A single tyrosine gives this binding site its character. It sits in a loop that runs on into a stretch rich in proline, and its broad aromatic ring, with a polar hydroxyl at the tip, can meet either a greasy or a polar partner. It belongs to a DAC domain-containing protein from Gammaproteobacteria, and the sequence used here may be one domain of the full protein.

Target sequence: MTPPERLRNLLLKVRDSLPNEEFCGVGVVVSRDIQLLPIASLCTDASLPAQQDLVEQIAECSLRSRSCHDGFQILSDKWQLIQRNQYFAPFPPADFRELIGSVNVGSRHMAARFGSLIESVVCTGLLSERDGVIVFEGGQPLD

The binder is a 64-residue minibinder that meets the target with two helices.

Starting binder sequence: MSKKEKKKKREEQNEEIAEFVHGQMSIIIYLIQRTKDKKLKKKLRKLLRAFADFLDDFLEEVSQ

Predicted structure:
Amino acid sequence: MTPPERLRNLLLKVRDSLPNEEFCGVGVVVSRDIQLLPIASLCTDASLPAQQDLVEQIAECSLRSRSCHDGFQILSDKWQLIQRNQYFAPFPPADFRELIGSVNVGSRHMAARFGSLIESVVCTGLLSERDGVIVFEGGQPLD
Amino acid sequence: MSKKEKKKKREEQNEEIAEFVHGQMSIIIYLIQRTKDKKLKKKLRKLLRAFADFLDDFLEEVSQ
Repeated sequence: MTPPERLRNLLLKVRDSLPNEEFCGVGVVVSRDIQLLPIASLCTDASLPAQQDLVEQIAECSLRSRSCHDGFQILSDKWQLIQRNQYFAPFPPADFRELIGSVNVGSRHMAARFGSLIESVVCTGLLSERDGVIVFEGGQPLD
Repeated sequence: MSKKEKKKKREEQNEEIAEFVHGQMSIIIYLIQRTKDKKLKKKLRKLLRAFADFLDDFLEEVSQ
């Protein structure tokens, strides 16, 4: 199973574990090196959830009722949650307009797609009510 | 200027605005990561939130 396929499966499980009224969207970055990522916490308390199961950890970080529920969850290449709820803003690539096509997508969609171009990033993914699960590798969506 | 040319120019302007705002957010994050002064970090985080809110609103508005 490729990393992008594994991320898609992970996000589908997270979707199944989230109550509709709590659903606020989920972003995930899988990275080999967190020090190279353009991330910043917008949460006062960024303590990782105590749950042992990764699906449960990501779901806990994504509950609308929590004060810290926005942004991207950062996973290592060993699929462990290493930072939670990070605002993630990759530099726009040189071919921004070719990749975007139009501005019909939200800011998290841009961040995920552009973020998957970062050397240390293995893949990125989104779970949203509007678009379901979308995963990117090398700037391209998984089929 | 034809209707087709006006539409293309507006789409190019919208893409340019989105690219600019996204780029500014990246720079703000870079500054947050390099800044040790907690007071300045807090101000930069507020600025980041403002740009993020603008980008979200802008992208939603132009997608209509």

The tyrosine is the target's Y87. Around it lie a loop from L37 to L42, the loop from A89 to P93, and helical residues including F96, R97, I100, V103, N104 and S107. In the starting model, helix 1 of the binder ran along both loops and past R97, while helix 2 covered Y87 and reached S107 and N104. All structures here are models, and every effect on binding is a computed estimate that no experiment has yet tested.

Step 1 was the substitution M25F, in helix 1 of the binder, and it came out far behind in the prediction. M25 had packed against the target's Y87 and A89. With F25 the model gave no reliable placement, so the new contacts cannot be read. A likely reason is that a stiff, bulky ring fits less easily here than methionine's flexible chain. The starting design remained the current lead.

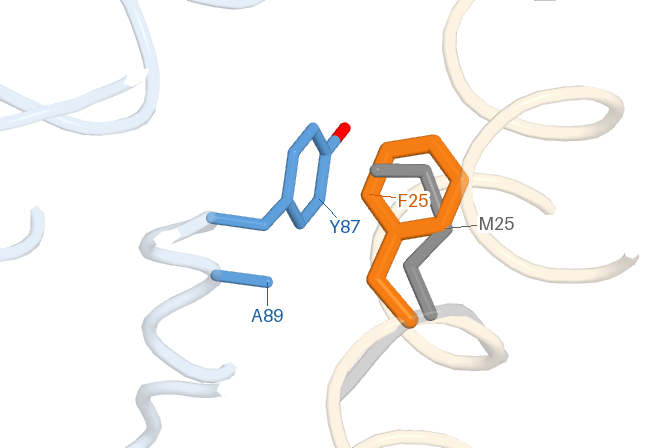
Close-up of M25F, with the old side chain in gray, the new one in orange and the target's Y87 and A89 in blue. Here and below, any dashes link polar atoms that lie close in one sampled model; a bond that most other predictions lack is treated as absent in the text.

Step 2 tried E12Y, near the start of helix 1, and was predicted to leave binding about where it was. E12 had only grazed the target's R97. Y12 lay against R97 and hydrogen-bonded to it, which looks like a gain on paper. The prediction gave it no clear credit, and the contacts do not say why. E12 stayed in the current lead.

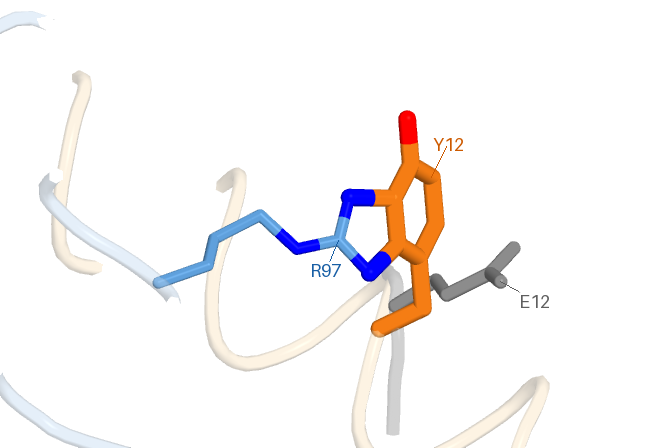
Close-up of E12Y beside the target's R97.

Step 3 was Q33V, toward the far end of helix 1, and it was expected to hurt binding. The side chain of Q33 had hydrogen-bonded to the backbone of L37 and I39 in the target's first loop. Valine is nonpolar and cannot make those bonds, which probably accounts for the loss, although the model with V33 was too uncertain to show what replaced them. The current lead kept Q33.

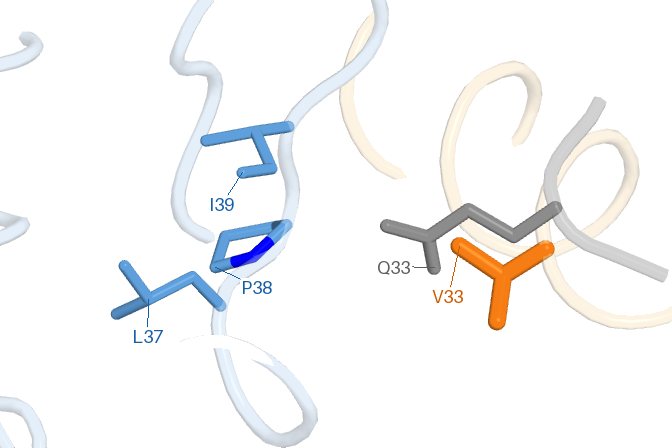
Close-up of Q33V near the target's L37, P38 and I39.

Step 4 turned to the end of helix 2 with S63N, a substitution predicted to make no real difference. S63 had rested against the target's N104. N63 kept that contact and added a hydrogen bond to N104. Both side chains are polar and suit a polar neighbor, so the exchange may simply have been too mild to matter. S63 was retained.

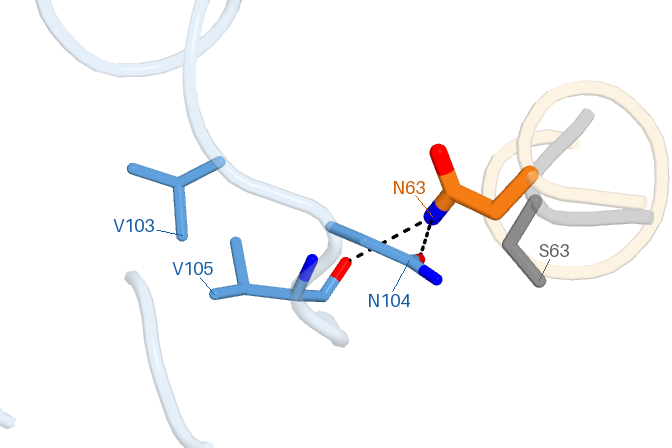
Close-up of S63N near the target's V103, N104 and V105.

Step 5, I29R in the middle of helix 1, was predicted to diminish binding severely. I29 had been buried among the target's P38, I39, A40, Y87 and A89, a mostly nonpolar pocket between the two loops. No trustworthy placement came back for R29. The plausible explanation is charge: arginine carries a positive charge that is costly to bury among such neighbors. The current lead still had I29.

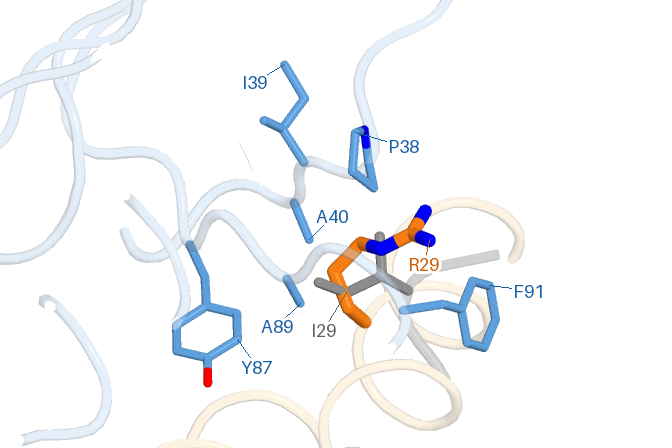
Close-up of I29R and the target's P38, I39, A40, Y87, A89 and F91.

Step 6 was E15F, in the first half of helix 1, and it came out far ahead in the prediction. E15 had touched only R97 on the target. F15 kept that contact and also packed against F96, I100, G101, S102 and V103, so one side chain now covered a patch of the target's helical surface. The likely reason is that a large nonpolar ring suits the greasy part of this patch better than a charged glutamate. The design with F15 became the current lead.

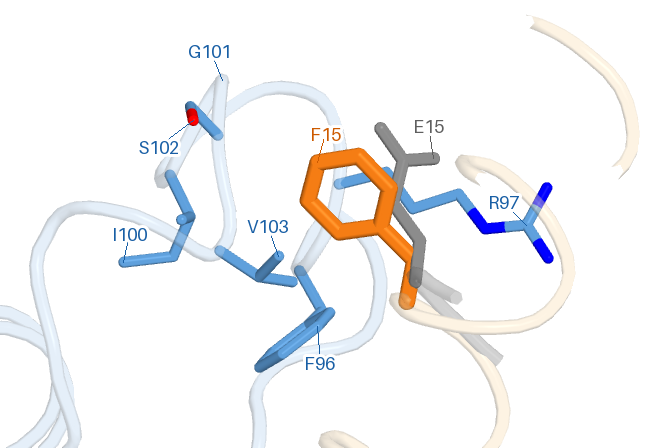
Close-up of E15F against the target's F96, R97, I100, G101, S102 and V103.

Step 7 returned to position 29 with I29V, which was expected to help. V29 still packed against the target's P38, I39, A40 and A89 but let go of Y87. Nearby, M25 lost its contact with A89 and I27 its contact with F91. Those are losses only, so the contacts do not explain the gain. What can be said is that valine, smaller than isoleucine but just as nonpolar, kept the character of the pocket. V29 was carried forward in the current lead.

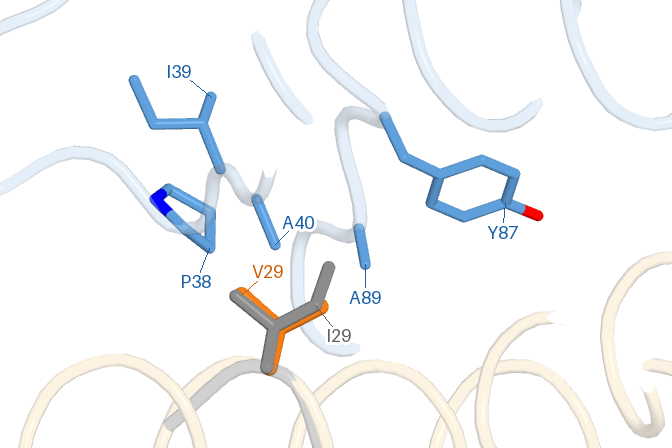
Close-up of I29V among the target's P38, I39, A40, Y87 and A89.

Step 8 was Q64D, at the binder's last residue, in the loop after helix 2. Binding was predicted to stay much the same. Q64 had made no lasting contact with the target, whereas the backbone of D64 formed a hydrogen bond to N104. Because that bond comes from the backbone and not from the new side chain, it says little in favor of aspartate itself. The current lead kept Q64.

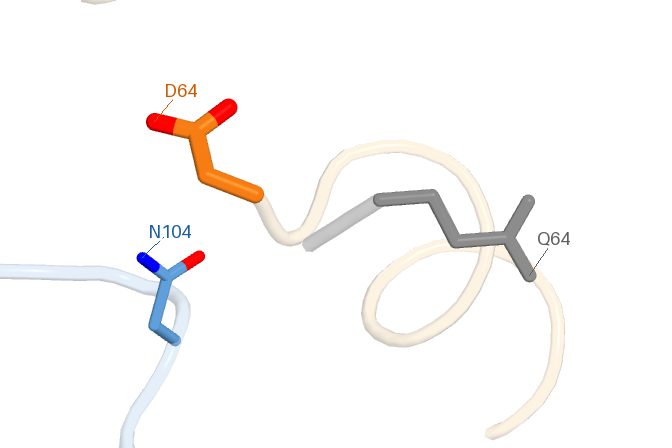
Close-up of Q64D near the target's N104.

Step 9 combined two substitutions in helix 1, G23K/M25E, and the pair came out ahead in the prediction. G23, which has no side chain, had hardly met the target; K23 packed against F91 and P92. M25 had been resting on Y87; E25 stayed against that ring and added a hydrogen bond to it. In helix 2, R49 also gained a hydrogen bond to the backbone of L42. A longer side chain at 23 and a polar one facing the tyrosine's hydroxyl may both have contributed, but the two were never tried apart, so neither can be given the credit. Both joined the current lead.

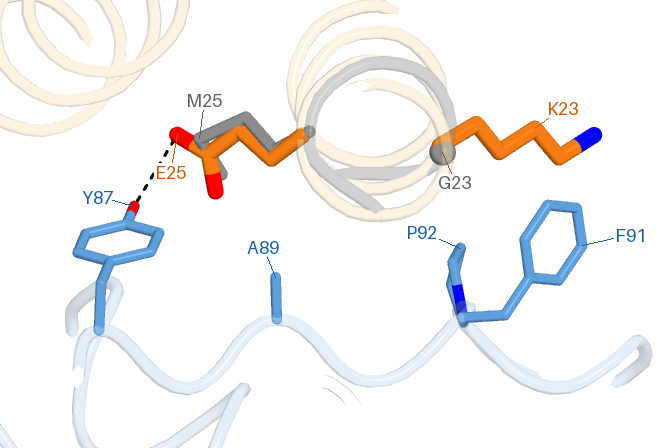
Close-up of G23K/M25E near the target's Y87, A89, F91 and P92.

Step 10 went back to the end of helix 2 with S63T, and no meaningful change in binding was predicted. In the current lead S63 both packed against N104 and hydrogen-bonded to it. T63 kept the packing and lost the bond. Together with the earlier asparagine, this suggests that the hydrogen bond to N104 counts for little in the prediction. S63 stayed.

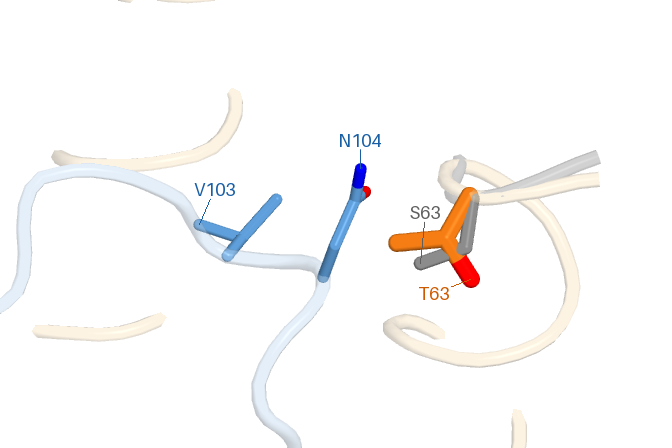
Close-up of S63T near the target's V103 and N104.

Step 11 was F15P, and it was predicted to diminish binding drastically. F15 had packed against F96, R97, I100, G101, S102 and V103; P15 touched only N104, and the whole binder settled differently on the target. E12 lost its salt bridge and packing with R97, and E19 its contact with P92. New contacts appeared far from the original site, where S2 hydrogen-bonded to the target's E129 and K4 reached C24. Proline is a small ring that tends to disrupt helices, so the loss of both the large aromatic surface and the helix's regular shape is a reasonable suspicion. F15 remained in the current lead.

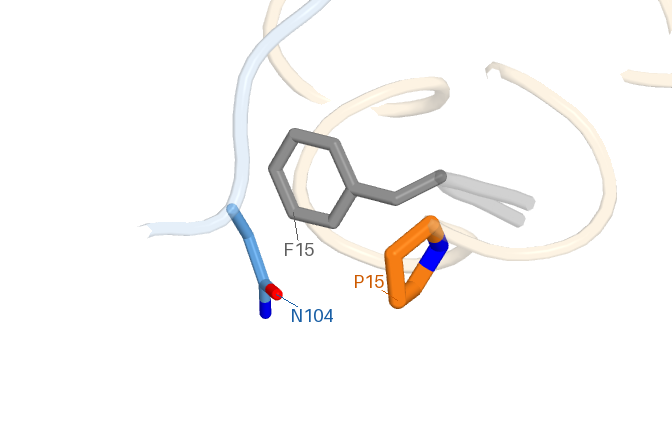
Close-up of F15P near the target's N104, with the old binder laid onto the new pose.

Step 12 tested S26N, in helix 1 where it passes the proline-rich loop. It was predicted to perform about as well as the current lead. The side chain of S26 had hydrogen-bonded to the backbone of A89 while resting on F91. N26 did the same and also touched P90. Since asparagine is polar like serine, it could preserve the key bond, and the extra contact brought no clear benefit. S26 was kept.

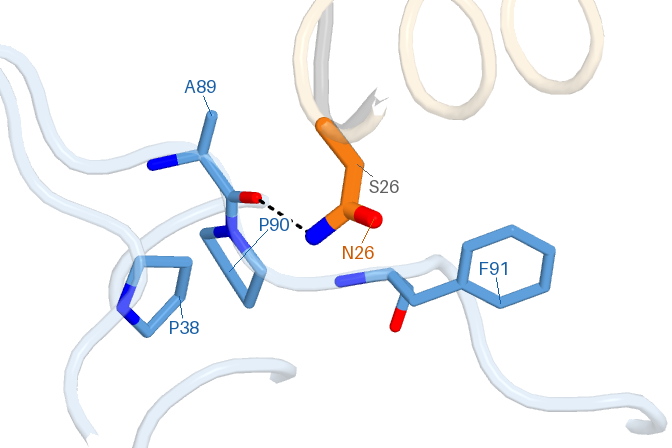
Close-up of S26N near the target's P38, A89, P90 and F91.

Step 13 paired A18L in helix 1 with A52M in helix 2, and A18L/A52M was expected to hurt. A18 had only brushed F96 and V103, while L18 packed against both. M52 held the same contact with Y87 that A52 had made, and V62 gained one with V103. Against this, R49 lost its hydrogen bond to the backbone of L42, D56 lost its bond to S107, and L59 lost its contact with V103. The added bulk may have disturbed these neighbors, but which of the two substitutions was responsible cannot be told. Both alanines stayed in the current lead.

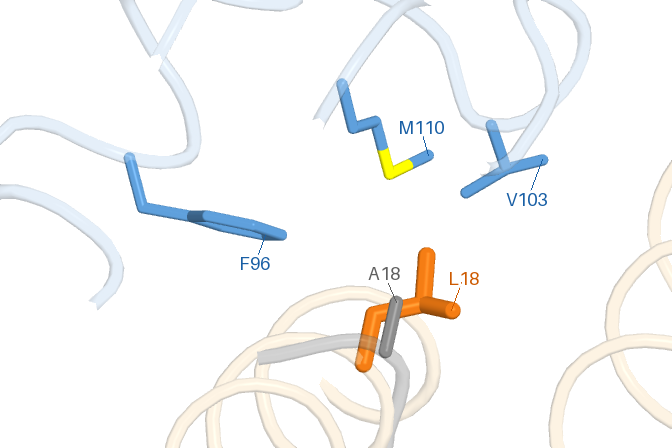
Close-up of A18L near the target's F96, V103 and M110.

Step 14, E25Y, fell far behind in the prediction. E25 had packed against Y87 and hydrogen-bonded to it. Y25 packed against Y87 and A89 but lost that bond. Elsewhere S26 gained a hydrogen bond to the backbone of P90, while E19 let go of P92 and S63 lost its bond to N104. As with phenylalanine at this position, the bulk of a ring is the likeliest problem, because more packing did not rescue it. E25 was retained.

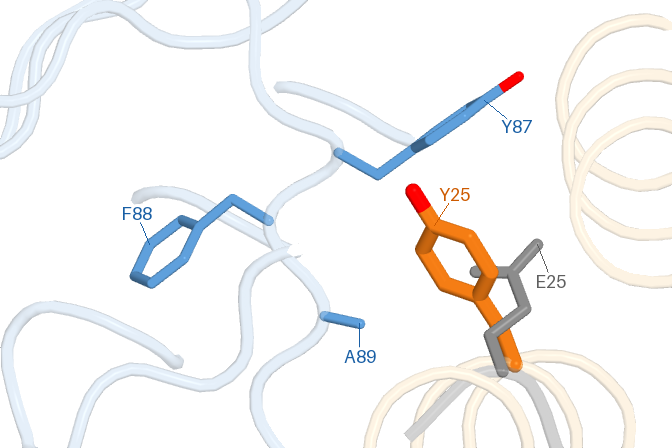
Close-up of E25Y near the target's Y87, F88 and A89.

Step 15 was E12V, and it was predicted to bind about equally well. By now E12 packed against R97 and formed a salt bridge with it, a pairing of opposite charges. V12 merely skimmed R97. Losing so natural a match at so little predicted cost suggests that this edge of the site contributes modestly. The current lead kept E12.

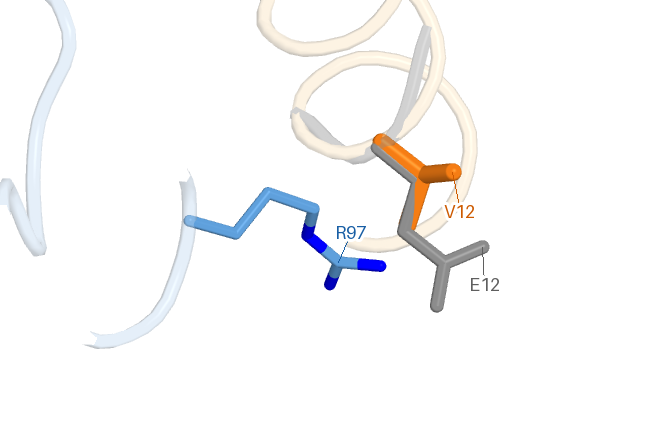
Close-up of E12V beside the target's R97.

Step 16 joined E19D in helix 1 with R45Q in helix 2. For E19D/R45Q, the prediction showed no clear shift either way. E19 had touched P92 and F96; the shorter D19 kept only F96. Q45 preserved everything R45 had done, with a hydrogen bond to the backbone of S41 and packing against L42. Both replacements were close in polarity to the originals, which may be why so little changed. Neither was carried forward.

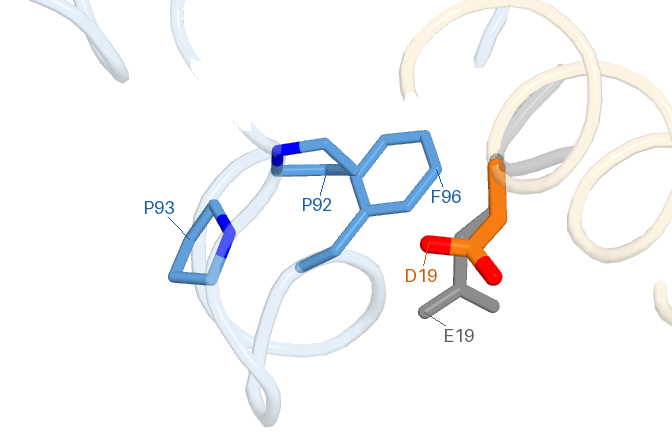
Close-up of E19D near the target's P92, P93 and F96.

The best design overall was therefore the lead from step 9, which carries E15F, I29V, G23K and M25E. It was predicted to bind far better than the starting design, and its modeled interface is confident.

Final binder sequence: MSKKEKKKKREEQNFEIAEFVHKQESIIVYLIQRTKDKKLKKKLRKLLRAFADFLDDFLEEVSQ

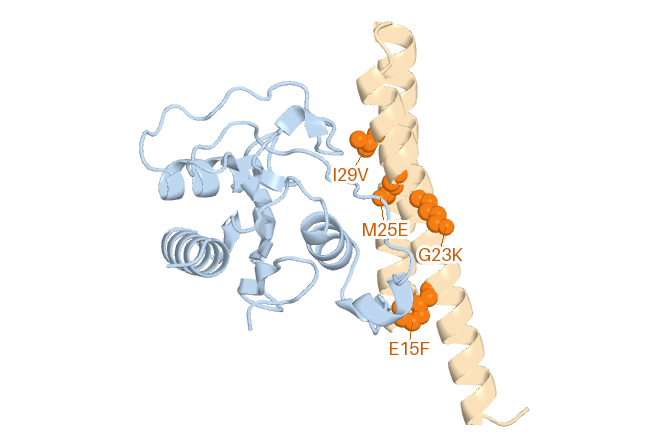
The whole final complex, with the target in pale blue, the binder in pale orange and the side chains that differ from the start as orange spheres.

Taken together, the predictions favor a binder that puts a large aromatic side chain at position 15, against F96, I100 and V103 of the target. Phenylalanine there gave the largest gain, and both glutamate and proline were far weaker. At position 29, between the target's two loops, they favor a compact nonpolar residue: valine ranked above isoleucine, and arginine was strongly disfavored.

Facing Y87, position 25 should avoid aromatic rings, since phenylalanine and tyrosine both failed badly in the prediction. Glutamate looks suitable, though its gain came together with lysine at 23, so the share of each is unknown. Position 33 favors a side chain that can hydrogen-bond to the backbone of L37 and I39, as glutamine does; nonpolar valine was predicted to be worse. At position 26, serine and asparagine both held the backbone of A89 and ranked alike, so a small polar residue is a sensible choice.

The edges appear more forgiving. Positions 12 and 63 tolerated every substitution tried, and the changes at 64 and at 19 with 45 were close to neutral. Enlarging the alanines at 18 and 52 together is best avoided, though the blame cannot be divided. New contacts alone were a poor guide: several steps gained them without any predicted benefit, so matching the size and polarity of each pocket deserves more weight than adding touches.